# Designing an antibody Fv against a CBM20 domain

A surface that mixes acidic groups with exposed hydrocarbon poses a double problem. Its carboxylates need polar partners to make up for the water they lose on binding, while the nonpolar patches beside them need side chains of complementary shape. The target here, a CBM20 domain-containing protein from Opitutae, presented such a surface to an antibody Fv. All structures and effects below came from structure prediction, and real binding may differ.

Target sequence: MPAVKSTAPRPVLTEITAAVDVGFGNTLYLRGEGPGLSWEKGIPLACVSSERWLVTVGETNKPVVCKFLINDLTWSTGEDYVVAPGSSVVLSPTF

Starting Fv: VH: QVQLQQSGAELVKPGASVKLSCKASGYGSPFPYVNWVRQRPEQGLEWIGWIDPDNGKTQYNEKFKGKATLTTDTSSSTAYMQLSRLTSEDSAVYFCARGIGSYNRLYWGQGTLVTVSA VL: DIVMTQSPATLSVTPGDRVSLSCRASQSIELGLHWYQQKSHESPRLLIKYAAILLSGIPSRFSGSGSGSDFTLSINSVEPEDVGVYYCQNTKNGNRTFGAGTKLELK

Modelled complex:
Amino acid sequence: MPAVKSTAPRPVLTEITAAVDVGFGNTLYLRGEGPGLSWEKGIPLACVSSERWLVTVGETNKPVVCKFLINDLTWSTGEDYVVAPGSSVVLSPTF
Amino acid sequence: QVQLQQSGAELVKPGASVKLSCKASGYGSPFPYVNWVRQRPEQGLEWIGWIDPDNGKTQYNEKFKGKATLTTDTSSSTAYMQLSRLTSEDSAVYFCARGIGSYNRLYWGQGTLVTVSA
Amino acid sequence: DIVMTQSPATLSVTPGDRVSLSCRASQSIELGLHWYQQKSHESPRLLIKYAAILLSGIPSRFSGSGSGSDFTLSINSVEPEDVGVYYCQNTKNGNRTFGAGTKLELK
Repeated sequence: MPAVKSTAPRPVLTEITAAVDVGFGNTLYLRGEGPGLSWEKGIPLACVSSERWLVTVGETNKPVVCKFLINDLTWSTGEDYVVAPGSSVVLSPTF
Repeated sequence: QVQLQQSGAELVKPGASVKLSCKASGYGSPFPYVNWVRQRPEQGLEWIGWIDPDNGKTQYNEKFKGKATLTTDTSSSTAYMQLSRLTSEDSAVYFCARGIGSYNRLYWGQGTLVTVSA
Repeated sequence: DIVMTQSPATLSVTPGDRVSLSCRASQSIELGLHWYQQKSHESPRLLIKYAAILLSGIPSRFSGSGSGSDFTLSINSVEPEDVGVYYCQNTKNGNRTFGAGTKLELK
């Protein structure tokens, strides 16, 4: 009889939605600390709508620390965003 | 790598004012918020306030409003704190520190001793 | 203002002990809690940011946990060089207030 596959916990990823309009033709980027993130080069967020951007950060047990950039050039204002590991949040960066 | 150099010790009389400086030695990267912290003899750390050198925005601990005034000179990468109407309760070491922010380079200055004595 | 309460005020330890230092905020600060170490006659040093992120160059015996209003700094095997005062700091909403500190000393 084949071994019954146990119900392993599914990975819980950190989801970040940015609610912002950065203008036609621009792309929103994320830099920070977390799986797949660095402060030196941003990763693009997926454009869901004109005012919604989405990115998923890999599995971690540490807070995700980040800021946003337009075209990986123009930083969002203010302090870093800190996102609990495994959570799903909506952030509203300004530029 | 990036260092904060603070001005030298001050010996002043009650009622006087003093202006302390905190110079960043380093690169042309965006200069993060500068925090100021007081530590009186045998006491803990007291946050005074911070200043954003990019736009001059400040936030003060309410205890220090009217006592401390924070400014910057971006051309020289220097932050300043003026302390006014000094009393013996203001005798302390005053630190500047980069705030926690977009850079993984949080540093404290070496501190400036201010002694208020008649 | 948010009050940061640290306990104990003083902790006497023997090298090799596992220790925990407590920091409580008077209201939720989410993950906006940071831990500093200050050794005698030195500037404070940031050990842990955002409750649990250990800074580069800090020994792995240090760890942080908690969220909301209750936070813990742990040292899993104290060494003599760990003597000093440990401060927690709140940074929510632009505040930067410190707790009163926990003094770690050798027996």

Residues are numbered sequentially along each chain. Binder residues carry VH or VL, and all others belong to the target. Each round altered the parent, meaning the best design up to that point.

At the start, VL Leu31, VL Tyr50 and VL Ile53 covered a nonpolar patch formed by Pro63, Val65, Val82 and Ala84. VL Lys49 made a salt bridge with Glu33, and VL Arg96 made one with Glu79, which VH Tyr33 also touched. VH Ser102 hydrogen-bonded to Asp80.

## CDR-H3 and the light-chain loops

Round 1 combined VH G101W, VH S102M and VL L31Q, and was predicted to bind far more weakly. The model could not place the Fv reliably. Methionine removed the hydroxyl beside Asp80, glutamine put an amide against Pro63, Val82 and Ala84, and tryptophan added bulk in CDR-H3. Any of these could have been responsible.

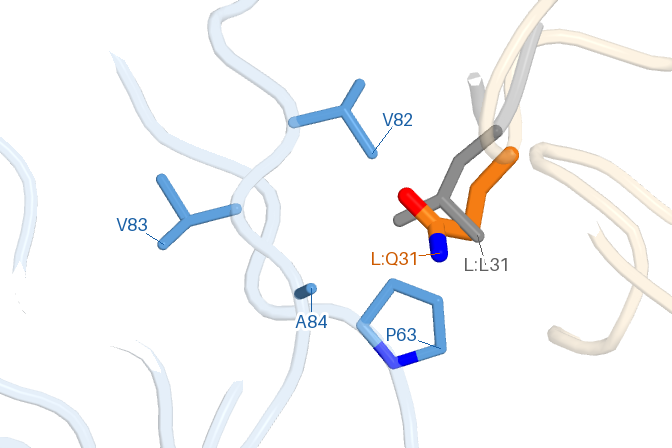
VL L31Q near Pro63, Val82 and Ala84, with the old side chain gray, the new one orange and target residues blue. Only one of the repeated predictions is pictured each time, with dashes for its possible hydrogen bonds; only those that persist from model to model count as bonds in the text.

Round 2 tried VH G101A alone and gave a much poorer predicted binder, again without a dependable structure. The glycine had only grazed Asp80, so its contacts did not explain why one methyl group cost so much. The parent stayed.

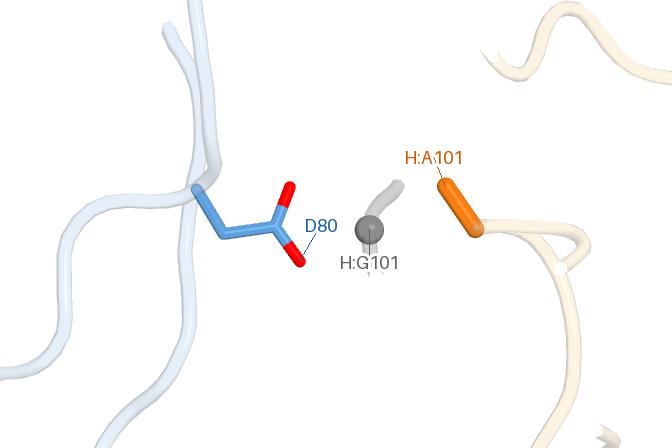
VH G101A near Asp80, with the variant laid onto the parent's pose.

In round 3, VL L31I and VL G94A together made predicted binding far weaker, and the placement was uncertain. Isoleucine branches closer to the backbone than leucine and might have fitted the nonpolar patch differently, while alanine restricted a CDR-L3 position at the edge of Glu79. Their effects could not be separated.

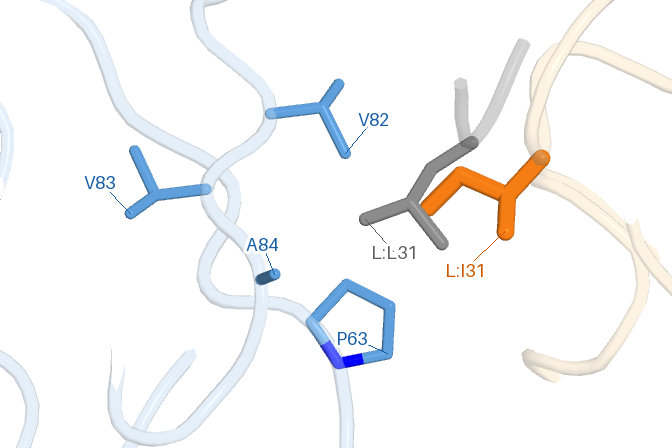
VL L31I beside Pro63, Val82 and Ala84.

Round 4 made only VL G94Y, which was also predicted to bind much more weakly. No reliable complex emerged. Since both variants lacking this glycine fared badly, the loop may have needed its flexibility or small size near Glu79.

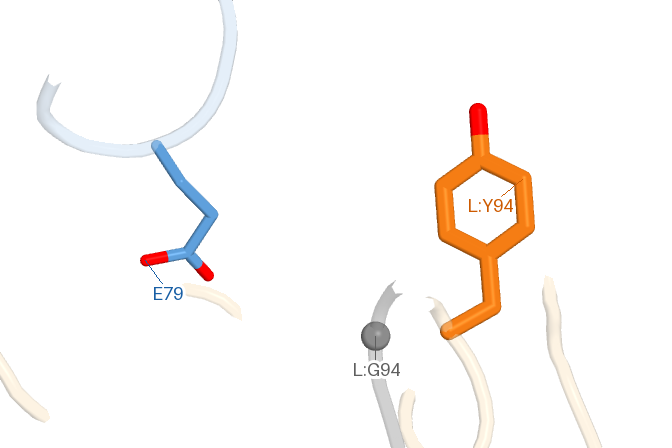
VL G94Y near Glu79.

Round 5 paired VL A52S with VL I53H, yielding a far poorer predicted binder with no settled orientation. In CDR-L2, the alanine had brushed Lys62 and Pro63, and the isoleucine had rested against Pro63. More polar side chains plausibly suited the proline ring less well. The starting design remained the parent.

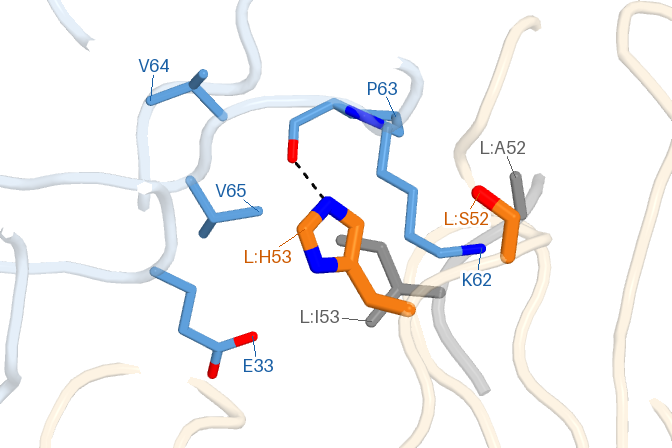
VL A52S and VL I53H near Lys62, Pro63 and Val65.

## The heavy-chain loops

With VH N104R, round 6 was predicted to bind more tightly and became the parent. The asparagine in CDR-H3 had made no lasting contact, whereas arginine reached Trp39. Its long chain and flat, positively charged tip suit an aromatic ring, which probably explained the gain.

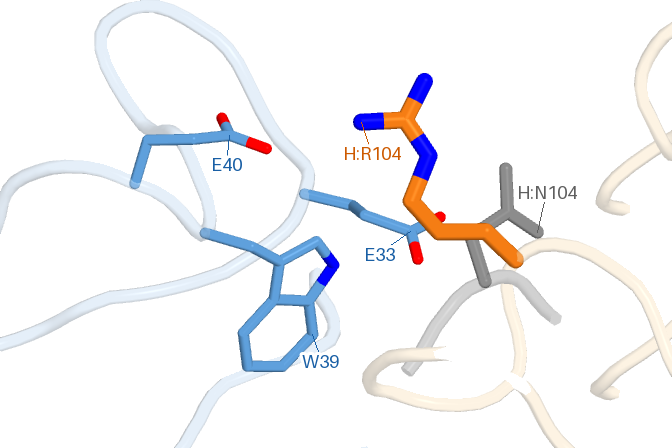
VH N104R near Trp39, Glu33 and Glu40.

Round 7 introduced VH P30T in CDR-H1 and was set aside as a poorer predicted binder. Neither residue touched the target consistently, so the contacts offered no explanation.

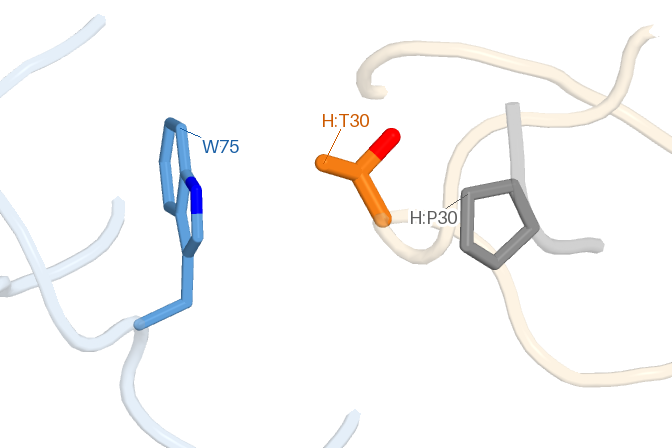
VH P30T near Trp75, with the parent laid onto the new pose.

## The nonpolar patch and the neighbouring CDR-H3

VL I53L, in round 8, left predicted binding about unchanged and was not kept. Leucine held the contact with Pro63 and added Lys62, but VL Ala52 lost a backbone hydrogen bond to that lysine. The gain and loss may have cancelled.

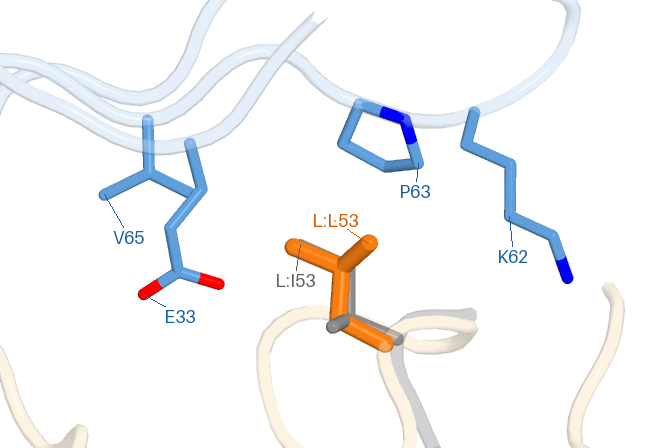
VL I53L beside Lys62 and Pro63.

Round 9 brought together VH I100T, VL G32K and VL I53L. This was a better predicted binder, and all three replacements entered the parent. VL Lys32 lay against Val82, which the glycine had not reached; a lysine's methylene groups can cover a nonpolar surface while its charge stays in water. VH position 100 made no steady contact before or after, and the leucine repeated its earlier trade at Lys62. Because VL I53L alone had been neutral, the gain probably involved one or both of the others.

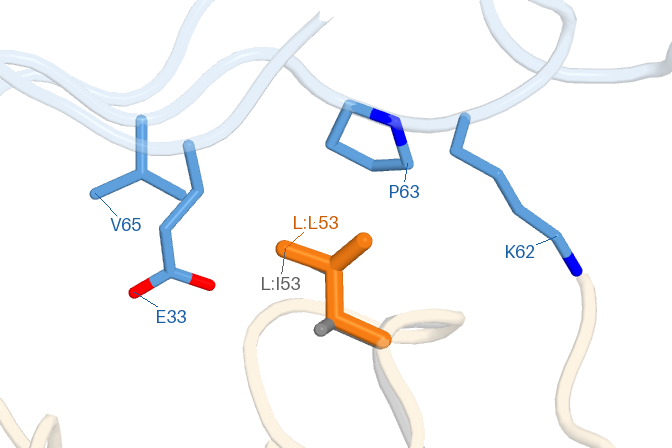
VL I53L, one of this round's replacements, near Lys62, Pro63 and Val65.

Round 10 tested VH G101H, with about the same predicted binding as the parent. Histidine met Lys67 and Trp75 where glycine had made no steady contact, and VH Arg104 gained a salt bridge with Glu40. These additions brought no clear benefit, so glycine stayed. Still, this parent evidently had room for a side chain here.

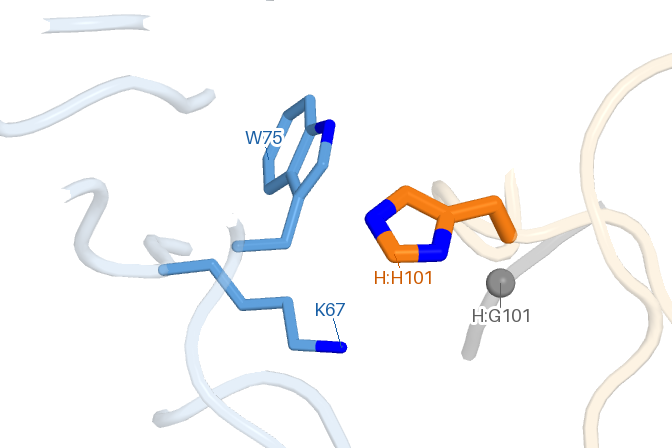
VH G101H beside Lys67 and Trp75.

Round 11 combined VH R104N, VL K32L and VL Y50L, and predicted binding fell steeply. The complex could not be modelled with confidence. The variant gave up the arginine that touched Trp39 and by now paired with Asp80, the lysine against Val82, and the aromatic ring over Val65 and Val82. No single replacement could be blamed, and none was kept.

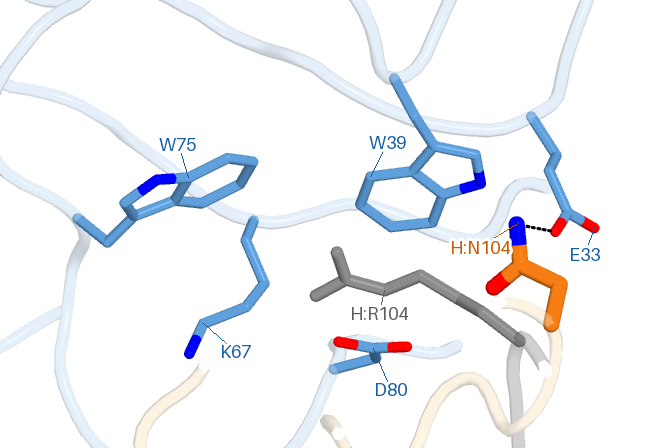
VH R104N near Trp39, Lys67 and Asp80.

VL Y50F made little difference to predicted binding in round 12, and tyrosine was retained. Phenylalanine covered the same Val65 and Val82, suggesting that the ring mattered more than the hydroxyl in this parent. Elsewhere, VL Leu53 lost Lys62, and VH Arg104 came close to the like charge of Lys67.

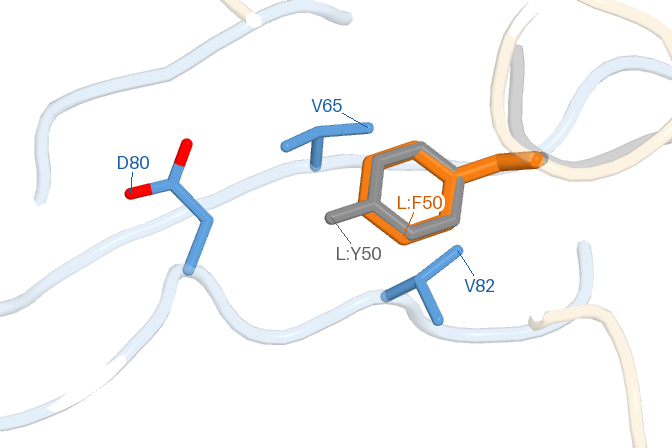
VL Y50F near Val65, Asp80 and Val82.

Round 13 made VL L31F, which was predicted to bind more weakly and was dropped. The ring kept Pro63 and Ala84 but reached Pro85 instead of Val82. VL Lys32 also lost Val82, and VH Tyr33 lost Glu79, although VH Ser102 gained a backbone hydrogen bond to Asp80. The larger side chain seemed to shift the fit, implying that shape counted here as well as hydrophobicity.

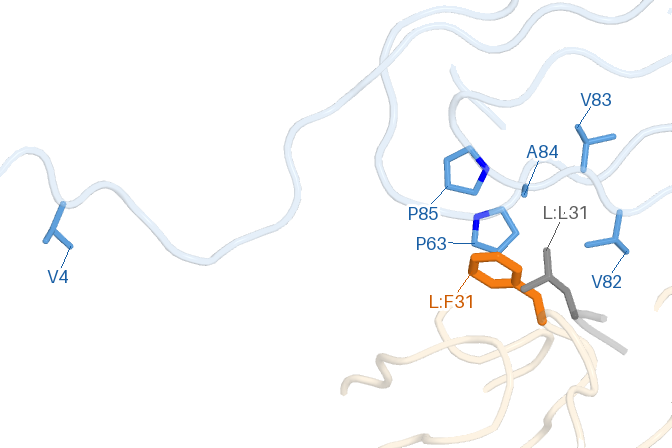
VL L31F among Pro63, Val82, Ala84 and Pro85.

## CDR-H3 and CDR-L2

Round 14, VH S102G, produced a better predicted binder and a new parent. The serine had by then only brushed Asp80, glycine made no steady contact, and VL Leu53 lost Lys62. The contacts did not account for the gain, though extra backbone freedom may have helped the loop settle.

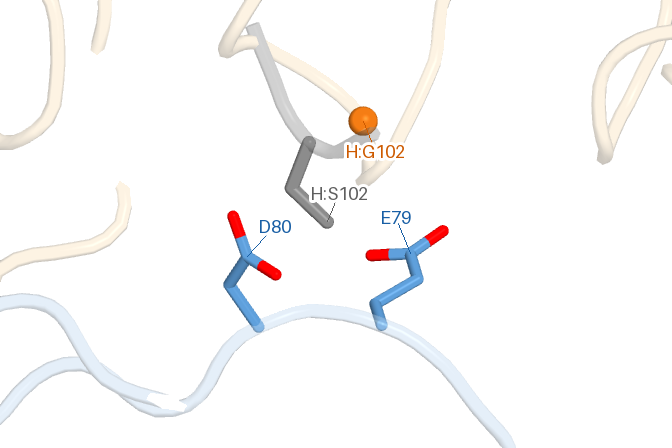
VH S102G near Glu79 and Asp80.

In round 15, VL L53V weakened predicted binding, so leucine stayed. Valine still touched Pro63, but VL Lys32 lost Val82. The shorter side chain may have supported the light chain less well across the patch.

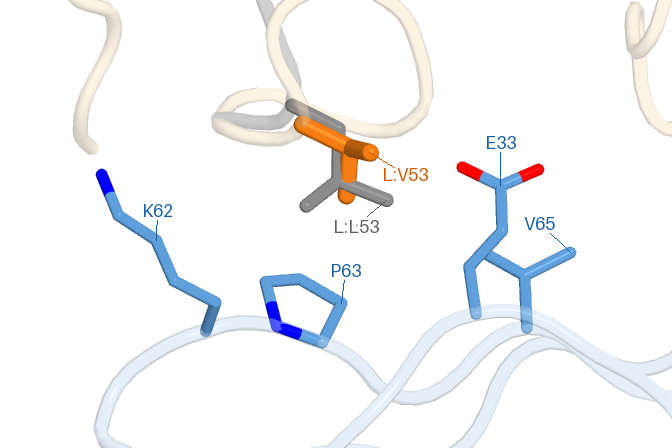
VL L53V near Pro63 and Val65.

Round 16 tried VL L53T and was rejected as a far poorer predicted binder, with no trustworthy placement. Threonine resembles valine in shape but carries a hydroxyl in place of a methyl group. Its worse result suggested that the surface at Pro63 preferred hydrocarbon, consistent with the earlier histidine-containing variant.

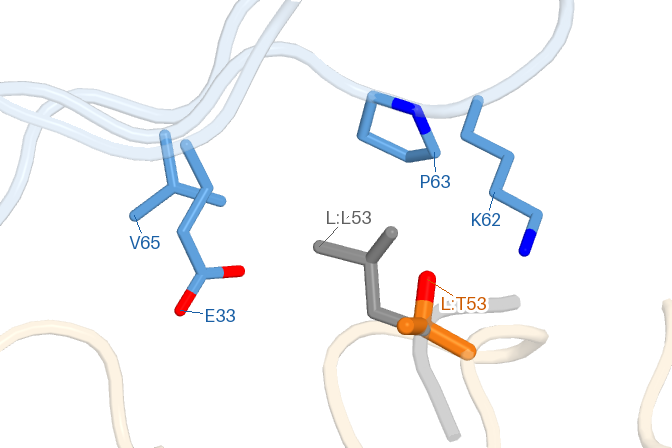
VL L53T near Pro63 and Val65.

After VH R104G in round 17, the Fv was predicted to bind much more weakly, and arginine was kept. Glycine scarcely reached Trp39 and could not form the salt bridge with Asp80. VL Ala52 also lost Pro63, while VH Pro30 gained Trp75. The arginine's contacts apparently outweighed any repulsion from nearby Lys67.

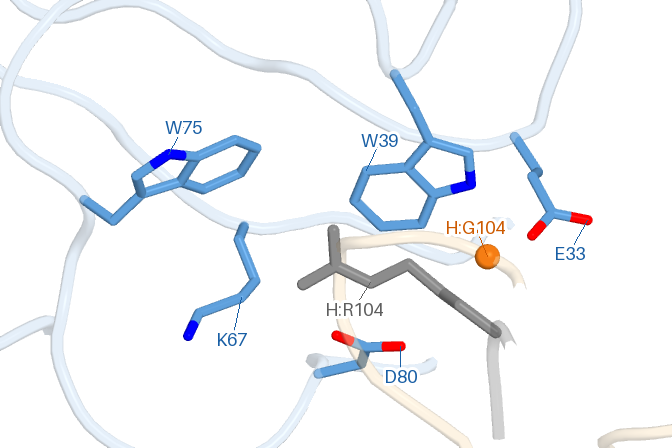
VH R104G near Trp39, Lys67 and Asp80.

Round 18 joined VH P30T with VH G101V and was predicted to bind more tightly, so both were kept. Where glycine had grazed Asp80, valine nestled against Trp39, Lys67 and Trp75, whose rings and methylene groups suit a compact nonpolar partner. The VH Gly102 backbone and VL Tyr50 gained hydrogen bonds to Asp80, and VH Arg104 switched its salt bridge from Asp80 to Glu40. VH Thr30 made no steady contact and had been unfavorable alone in an earlier parent, so valine was the likelier contributor, though it was never tested alone. The contrast with VH G101A suggested that the value of a side chain here depended on the surrounding loop.

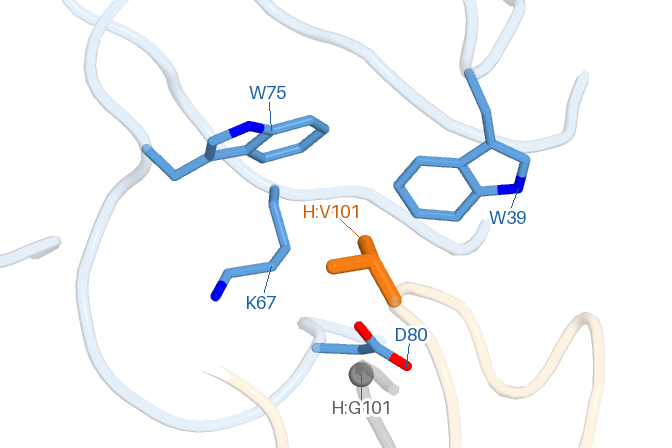
VH G101V among Trp39, Lys67, Trp75 and Asp80.

## The assembled interface

The round 18 design was the best overall, a far better predicted binder than the start, with a confidently modelled interface. It carried VH P30T, I100T, G101V, S102G and N104R, together with VL G32K and I53L.

Final Fv: VH: QVQLQQSGAELVKPGASVKLSCKASGYGSTFPYVNWVRQRPEQGLEWIGWIDPDNGKTQYNEKFKGKATLTTDTSSSTAYMQLSRLTSEDSAVYFCARGTVGYRRLYWGQGTLVTVSA VL: DIVMTQSPATLSVTPGDRVSLSCRASQSIELKLHWYQQKSHESPRLLIKYAALLLSGIPSRFSGSGSGSDFTLSINSVEPEDVGVYYCQNTKNGNRTFGAGTKLELK

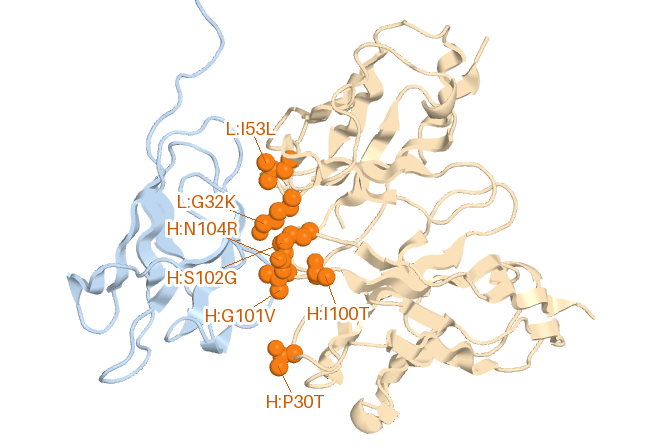
The final complex, with the target pale blue, the binder pale orange and side chains that differ from the start as orange spheres.

On the nonpolar patch, the predictions favored leucine at VL 31, an aromatic ring at VL 50, and leucine or isoleucine at VL 53. The best design also laid VL Lys32 against Val82. In CDR-H3, they favored arginine at VH 104, reaching Trp39 and a carboxylate, and glycine at VH 102. Valine at VH 101 suited the Trp39, Lys67 and Trp75 surface in that setting. VL Lys49 and VL Arg96 supplied positive partners for Glu33 and Glu79, and VH Phe31 and VH Tyr33 also lay against Glu79, though none of these was varied.

The predictions argued against shortening VH Arg104, placing a smaller or polar residue at VL 53, enlarging VL Leu31 to phenylalanine, or replacing VL Gly94, whose backbone hydrogen-bonded to Glu79 in the final model. Overall, they favored closely fitted hydrocarbon on the nonpolar surfaces, with positive charges and hydrogen-bond donors facing the acids.